The starting design is a 70-residue helical minibinder that rests its second and third helices, and the loop between them, against a bacterial four-helix bundle protein of the ClbS/DfsB family. The structures described here are computed, and so is every change in binding; none has been measured.

Target: MTPKNKDELISEIKKHFTTLRKDLEIFPAQLANRKQLEGQIKDTKASVNNLISYLIGRGDLVLKWERNFETPEELQLPEIGFKWNELGNLAQKFYKDYDHLDFSTLKALLRENNISIIKMLENHTNKELYEKARYTKRTFGRLVQLNTSSPYKNIRSRIRKYLKNTDTKK

Starting design: MSPTARRIGREHPPAKFFLDQILNLVGDGDRQIALDEFIDYLAELAKAGKITKAEEAELVDLARRRKAAR

A model of the two together, with the target as the first chain:
């Protein structure tokens, strides 16, 4: 569901994070660094740890953008050194940013990242999130959704596909 | 890919990069971002007179169909 207001946005983020967290809790830790899942680019592979790092990085962008809520012209989106036509390269940057952390630490950071995003959204009005464009031609609420609940849902789907295939083949 | 899309991609490389991302990114959210940014980029090219309104519309349609097909 594509959220259309603040309450729907927070609900979607919580819903998809809860289901993602449940699947991460049952994921075998010994497999977390194996590059055997579908990556962000078709026909590439990533580990669960890479995918968690990617989610943390996307959430970090949201929090960085919000810190400049009153000075949006000072931001280079999506990130300094990256254009919107370079999202695959940006994913690789996020993999590298967190590649020294283990599965348990990455899960804890993702949870803290999710909590921070929800707390930030609760401190904004629906008007600020959905009634005018900010940073780009998109509303900030839409930017948040595209960088949180959407990738939570997509990556959860890839994790579940991997677990199902591993069970049936092993 | 249409002759128009091939020519515009050669003359304006970001257009090709966006079209490639729409095809190759796995996440629906990322593909939606790529589509939205491409539409904005094409509008700027048309405003600058670098492509026609007809060419803009053709490439928007191509990108929407590509996103729908994966």
């Amino acid at each position: 569901m594509t959220p259309k207001n603040k309450d729907e946005l927070i609900s979607e983020i919580k819903k998809h994070f809860t289901t993602l967290r449940k699947d991460l809790e049952i994921f075998p830790a010994q497999l977390a660094n194996r590059k055997q899942l579908e990556g962000q680019i078709k026909d590439t592979k990533a580990s669960v740890n890479n995918l968690i790092s990617y989610l943390i990085g996307r959430g970090d962008l949201v929090l960085k953008w919000e810190r400049n809520f009153e000075t949006p012209e000072e931001l280079q989106l999506p990130e300094i050194g990256f254009k919107w036509n370079e999202l695959g390269n940006l994913a690789q940057k996020f993999y590298k940013d967190y590649d020294h952390l283990d599965f348990s630490t990455l899960k804890a950071l993702l949870r803290e990242n999710n909590i921070s995003i929800i707390k930030m959204l609760e401190n904004h009005t629906n008007k600020e999130l959905y009634e005018k464009a900010r940073y780009t031609k998109r509303t900030f609420g839409r930017l948040v959704q595209l960088n949180t609940s959407s990738p939570y849902k997509n990556i959860r789907s890839r994790i579940r596909k991997y677990l199902k295939n591993t069970d049936t083949k092993k | 890919m249409s002759p128009t899309a091939r020519r515009i991609g050669r003359e304006h490389p970001p257009a090709k990069f966006f079209l490639d991302q729409i095809l190759n990114l796995v996440g629906d959210g990322d593909r939606q971002i790529a589509l939205d940014e491409f539409i904005d980029y094409l509008a700027e090219l048309a405003k600058a007179g670098k492509i026609t309104k007809a060419e803009e519309a053709e490439l928007v349609d191509l990108a929407r169909r590509r996103k729908a097909a994966r």

The binder's second helix meets a target loop running from W84 to L87. The binder's connecting loop lies along the target's E38 to K42, and its third helix crosses the target's W84 and L146, with acidic side chains reaching the target's R58, K137 and R138. Each candidate carries mutations in the binder and is compared with the running best, initially the starting design.

The first candidate changes F to I at position 18, D to K at position 30 and D to N at position 36. F18 packs on the target's W84 and N85, D30 bonds to its Y54 and R58 and touches L87, and D36 forms a salt bridge with its R138. The candidate is predicted to bind far worse and has no reliable pose. Reversing one charge and removing another beside target arginines is a plausible cause, although the mutations cannot be separated.

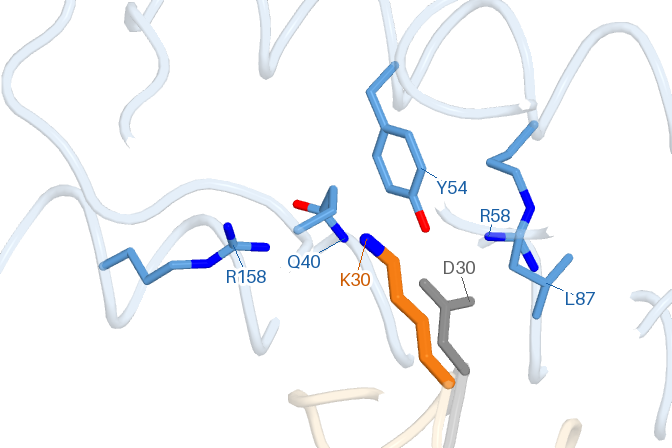
D to K at position 30, overlaid on the earlier pose near the target's Y54 and R58, with the old side chain gray, the new one orange and target residues blue. Each close-up shows one of several predicted models, with close polar atoms joined by dashes; the text follows the consensus of the predictions, so the two can differ.

The next candidate combines F to Y at position 17, Q to D at position 21 and L to F at position 25. F17 rests on the target's N85, Q21 hydrogen-bonds to its backbone at W84, E86 and L87, and L25 packs on its I41 and L87. The predicted loss is large, and the binder's placement becomes uncertain. Aspartate is shorter than glutamine and cannot donate hydrogen bonds, so it may fail to hold the target loop.

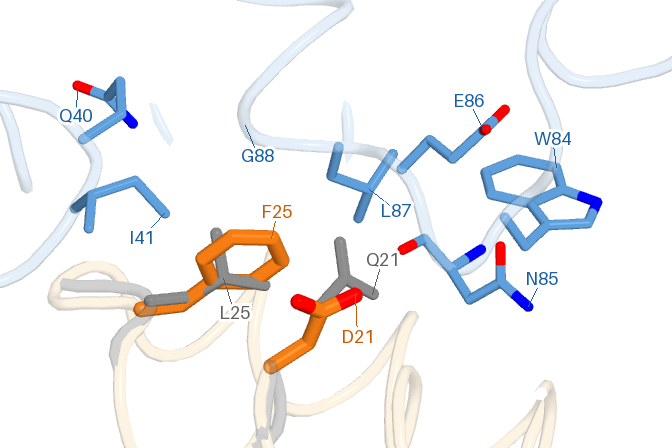
Q to D at position 21 and L to F at position 25, overlaid on the earlier pose beside the target's I41 and W84 to G88.

Another candidate changes V to L at position 26, I to W at position 33 and D to A at position 36. V26 nestles among the target's E38, Q40, I41 and R158, I33 packs on its W84 and L146, and D36 pairs with its R138. This combination comes out far behind in the prediction, with no dependable pose. Crowding by the larger side chains and the loss of an acid could each contribute.

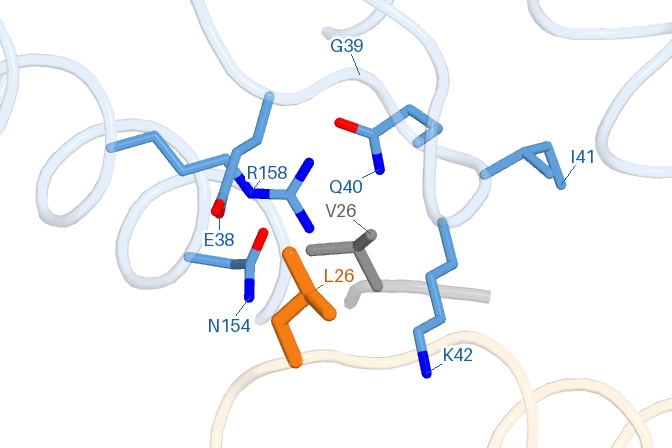
V to L at position 26, with the target's E38 to K42 and R158.

I to R at position 33 alone replaces the side chain lying against the target's W84 and L146. It scores far below the running best, and no convincing complex emerges. The likely reason is that a positive charge suits neither this hydrophobic patch nor the target arginines around it.

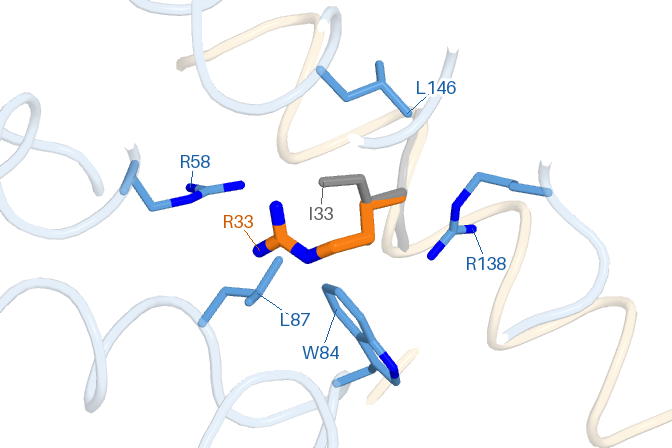
I to R at position 33, overlaid on the earlier pose among the target's R58, W84, R138 and L146.

F to V at position 18, I to F at position 33 and E to L at position 37 all alter residues that touch the target's W84; E37 also forms a salt bridge with its R138. The candidate is predicted to bind worse. F33 keeps the old packing and reaches the target's L143, while L37 stays on W84 and the binder's D40 takes up R138. However, V18 has no steady contact, and the binder's Q21 loses its hydrogen bonds to the target backbone. Extra packing from the third helix apparently does not make up for a looser second helix.

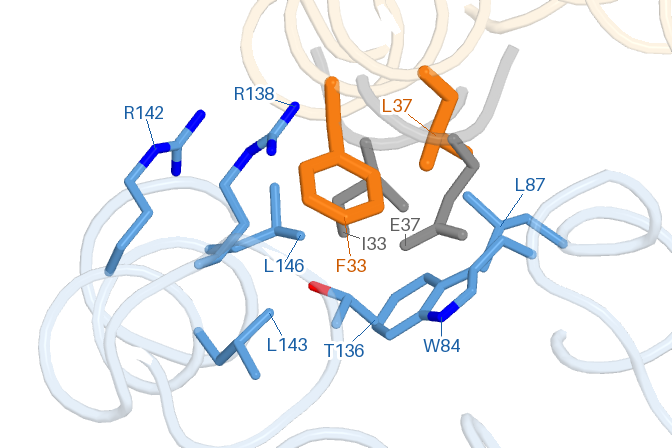
I to F at position 33 and E to L at position 37, with the target's W84, R138, L143 and L146.

D to E at position 40 lengthens an acid that packs on the target's K137 and forms a salt bridge with it. The result is a predicted loss. E40 still touches the lysine but makes no salt bridge, suggesting that the charge helps only when suitably placed.

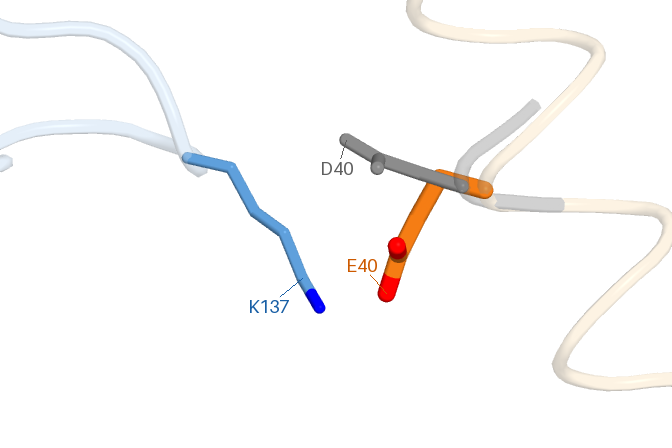
D to E at position 40, beside the target's K137.

D to K at position 40 reverses the charge facing the same target lysine. This candidate also scores below the running best. K40 finds no lasting contact, perhaps because like charges repel, and the binder's L25 slips off the target's I41.

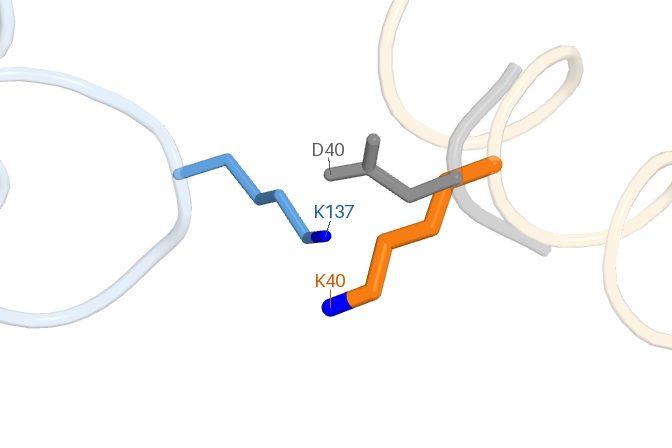
D to K at position 40, with the target's K137.

The following candidate changes F to L at position 18, Q to A at position 21 and D to A at position 40, trimming residues that meet the target's W84 to L87 loop and its K137. It is predicted to bind far worse, and its position on the target is unresolved. Alanine side chains can make neither the hydrogen bonds nor the salt bridge, so several supports probably go at once.

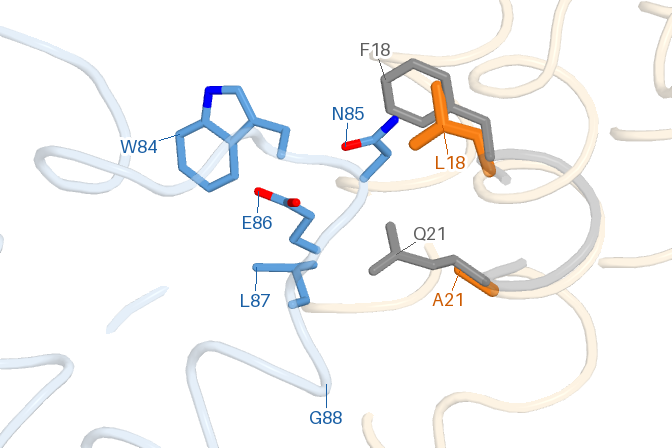
Q to A at position 21 and F to L at position 18, against the target's W84 to G88.

F to Y at position 17, F to Q at position 18 and Q to R at position 21 together rework the face that covers the target's W84 and N85 and bonds to the adjoining backbone. A large predicted loss follows, without a trustworthy pose. Glutamine gives up the aromatic packing at position 18, and arginine may be too long for the backbone site, but neither effect is isolated.

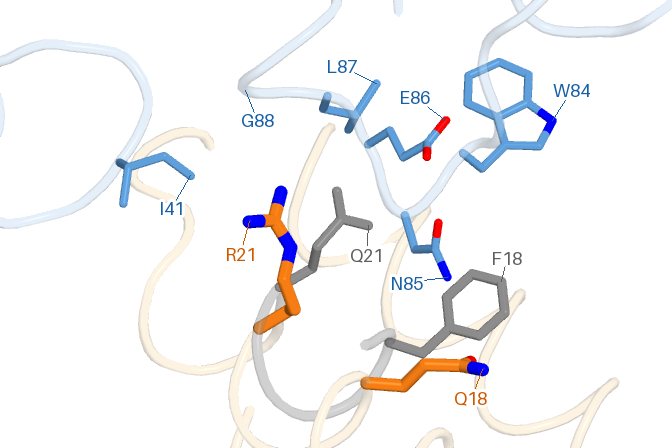
Q to R at position 21 and F to Q at position 18, near the target's W84 to G88.

D to H at position 40 puts a largely neutral ring in place of the acid paired with the target's K137. It comes out behind in the prediction. H40 packs on the lysine without a salt bridge. The single substitutions at this position all lose that pairing, which may explain their shared outcome.

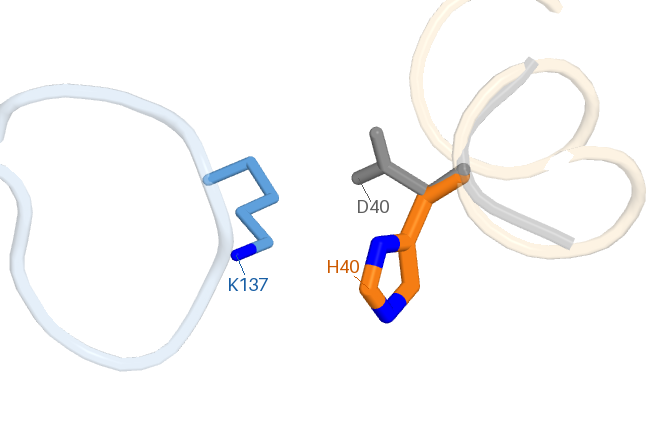
D to H at position 40, next to the target's K137.

The same D to H at position 40 is next joined by N to L at position 24 and E to P at position 37. N24 makes a backbone hydrogen bond with the target's K42, E37 contacts its W84 and R138, and D40 its K137. The candidate scores far below the running best and cannot be placed with confidence. Proline probably disrupts the third helix, adding to the cost of the histidine.

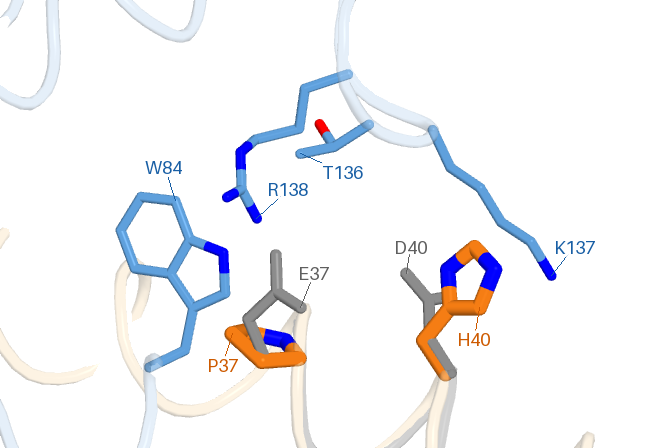
E to P at position 37 and D to H at position 40, overlaid on the earlier pose near the target's W84, K137 and R138.

E to N at position 37 shortens and neutralizes the residue that packs on the target's W84 and pairs with its R138. This candidate is predicted to bind better and becomes the running best. N37 keeps the packing and adds a hydrogen bond to W84. The binder's D40 now pairs with R138 and its D30 gains a hydrogen bond to the target's Q40, although L25 loses touch with the target's I41. A compact amide seems to suit the tryptophan while a neighbouring acid looks after the arginine.

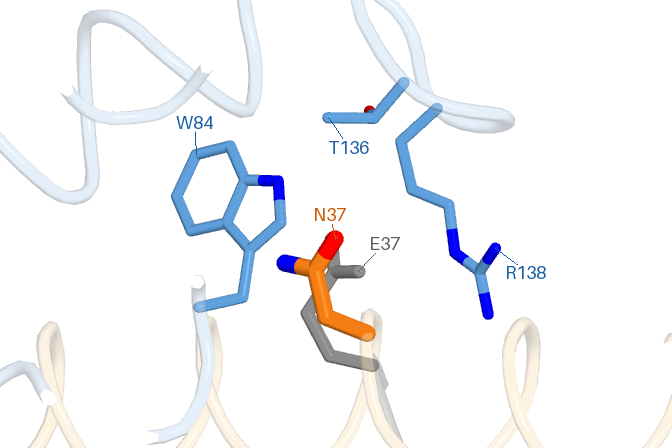
E to N at position 37, with the target's W84 and R138.

On this background come P to E at position 14, N to E at position 24 and D to L at position 30. P14 grazes the target's N85, N24 bonds to its K42 backbone, and D30 engages its Q40, Y54 and R58. The candidate falls far behind in the prediction, with no well-defined pose. Leucine can make none of the polar bonds of D30, a likely though unproven cause.

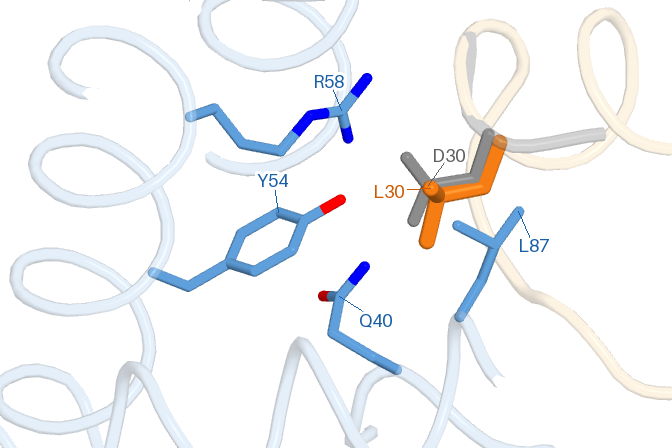
D to L at position 30, among the target's Q40, Y54, R58 and L87.

A further candidate changes G to D at position 27, Q to E at position 32 and D to N at position 40. G27 only brushes the target's N154, Q32 packs on its L146, and D40 touches K137 while pairing with R138. The outcome is a predicted gain, and all three mutations are carried forward. D27 hydrogen-bonds to the target's Q40, packs on N154 and forms a salt bridge with R158. E32 pairs with the target's R138 and R142, while N40 simply rests on K137. The binder's L25 regains the target's I41, but V26 leaves R158, and the hydrogen bonds from G29 to the target's S150 and from D30 to its Q40 disappear. The new acids plausibly outweigh these losses and may make an acid at position 40 dispensable, though no mutation can be credited individually.

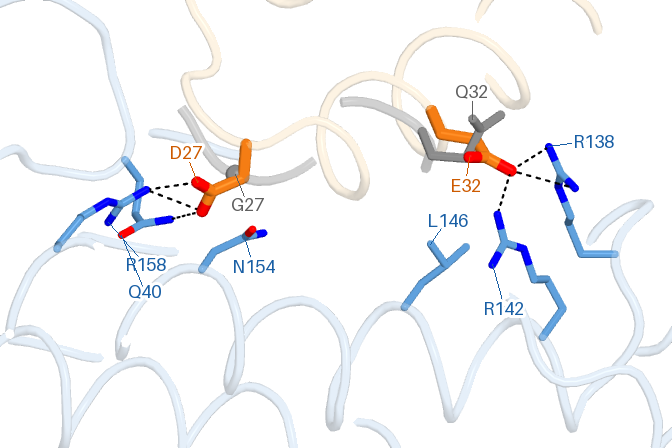
Q to E at position 32 and G to D at position 27, with the target's Q40, R138, R142, N154 and R158.

Q to M at position 21, E to I at position 32 and N to S at position 37 replace residues bonded, respectively, to the target's loop backbone, its R138 and R142, and its W84. The candidate is predicted to bind far worse. M21 packs on the target's N85, E86 and L87, I32 on its L146 and S37 on its W84, but their predecessors' polar bonds are gone, and the binder's L25 leaves the target's L87. Packing alone appears to be a poor substitute for this set of bonds.

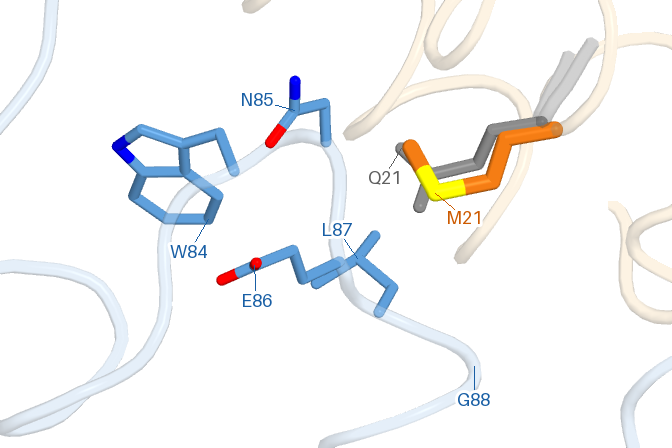
Q to M at position 21, against the target's W84 to G88.

F to D at position 17 exchanges the ring resting on the target's N85 for a small acid. It scores above the running best and is kept. D17 retains the contact and adds a hydrogen bond to N85, while the binder's N40 drifts off the target's K137. The target's asparagine probably prefers a partner that can bond to its amide.

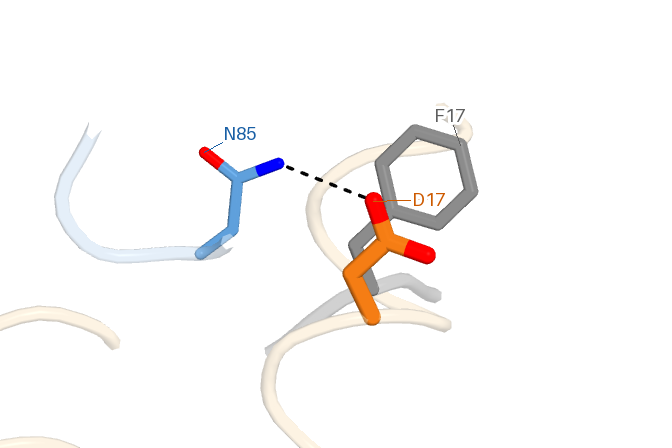
F to D at position 17, beside the target's N85.

This last candidate is the best overall. It carries D17, D27, E32, N37 and N40, has a confidently modelled interface, and is predicted to bind far better than the starting design.

Final design: MSPTARRIGREHPPAKDFLDQILNLVDDGDREIALDNFINYLAELAKAGKITKAEEAELVDLARRRKAAR

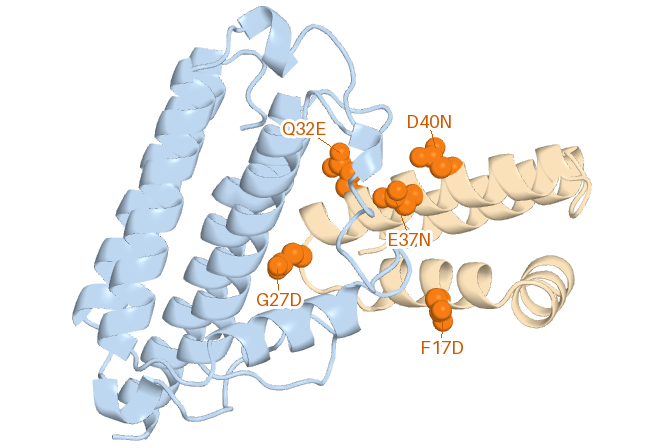
The whole final complex, with the target pale blue, the binder pale orange and the side chains that differ from the start as orange spheres.

The predictions favor a binder with a small hydrophobic centre surrounded by well-placed polar groups. The centre consists of F18 and I33 on the target's W84, with L25 and V26 along its I41. Around it, the favored residues are glutamine at position 21 for the target's loop backbone, aspartate at 17 for its N85 and asparagine at 37 for its W84. Acids at binder positions 27, 30, 32 and 36 meet the target's R158, R58, R142 and R138. The evidence is most direct for positions 17, 33, 37 and 40, which were mutated singly; the rest comes from contacts and combined mutations. An acid at position 40 appears dispensable once other acids engage the nearby arginines. The predictions disfavor positive charge at positions 33 and 40 and, less directly, at 30, along with proline within the third helix and trading the bonds of Q21, D30 or E32 for hydrophobic contact.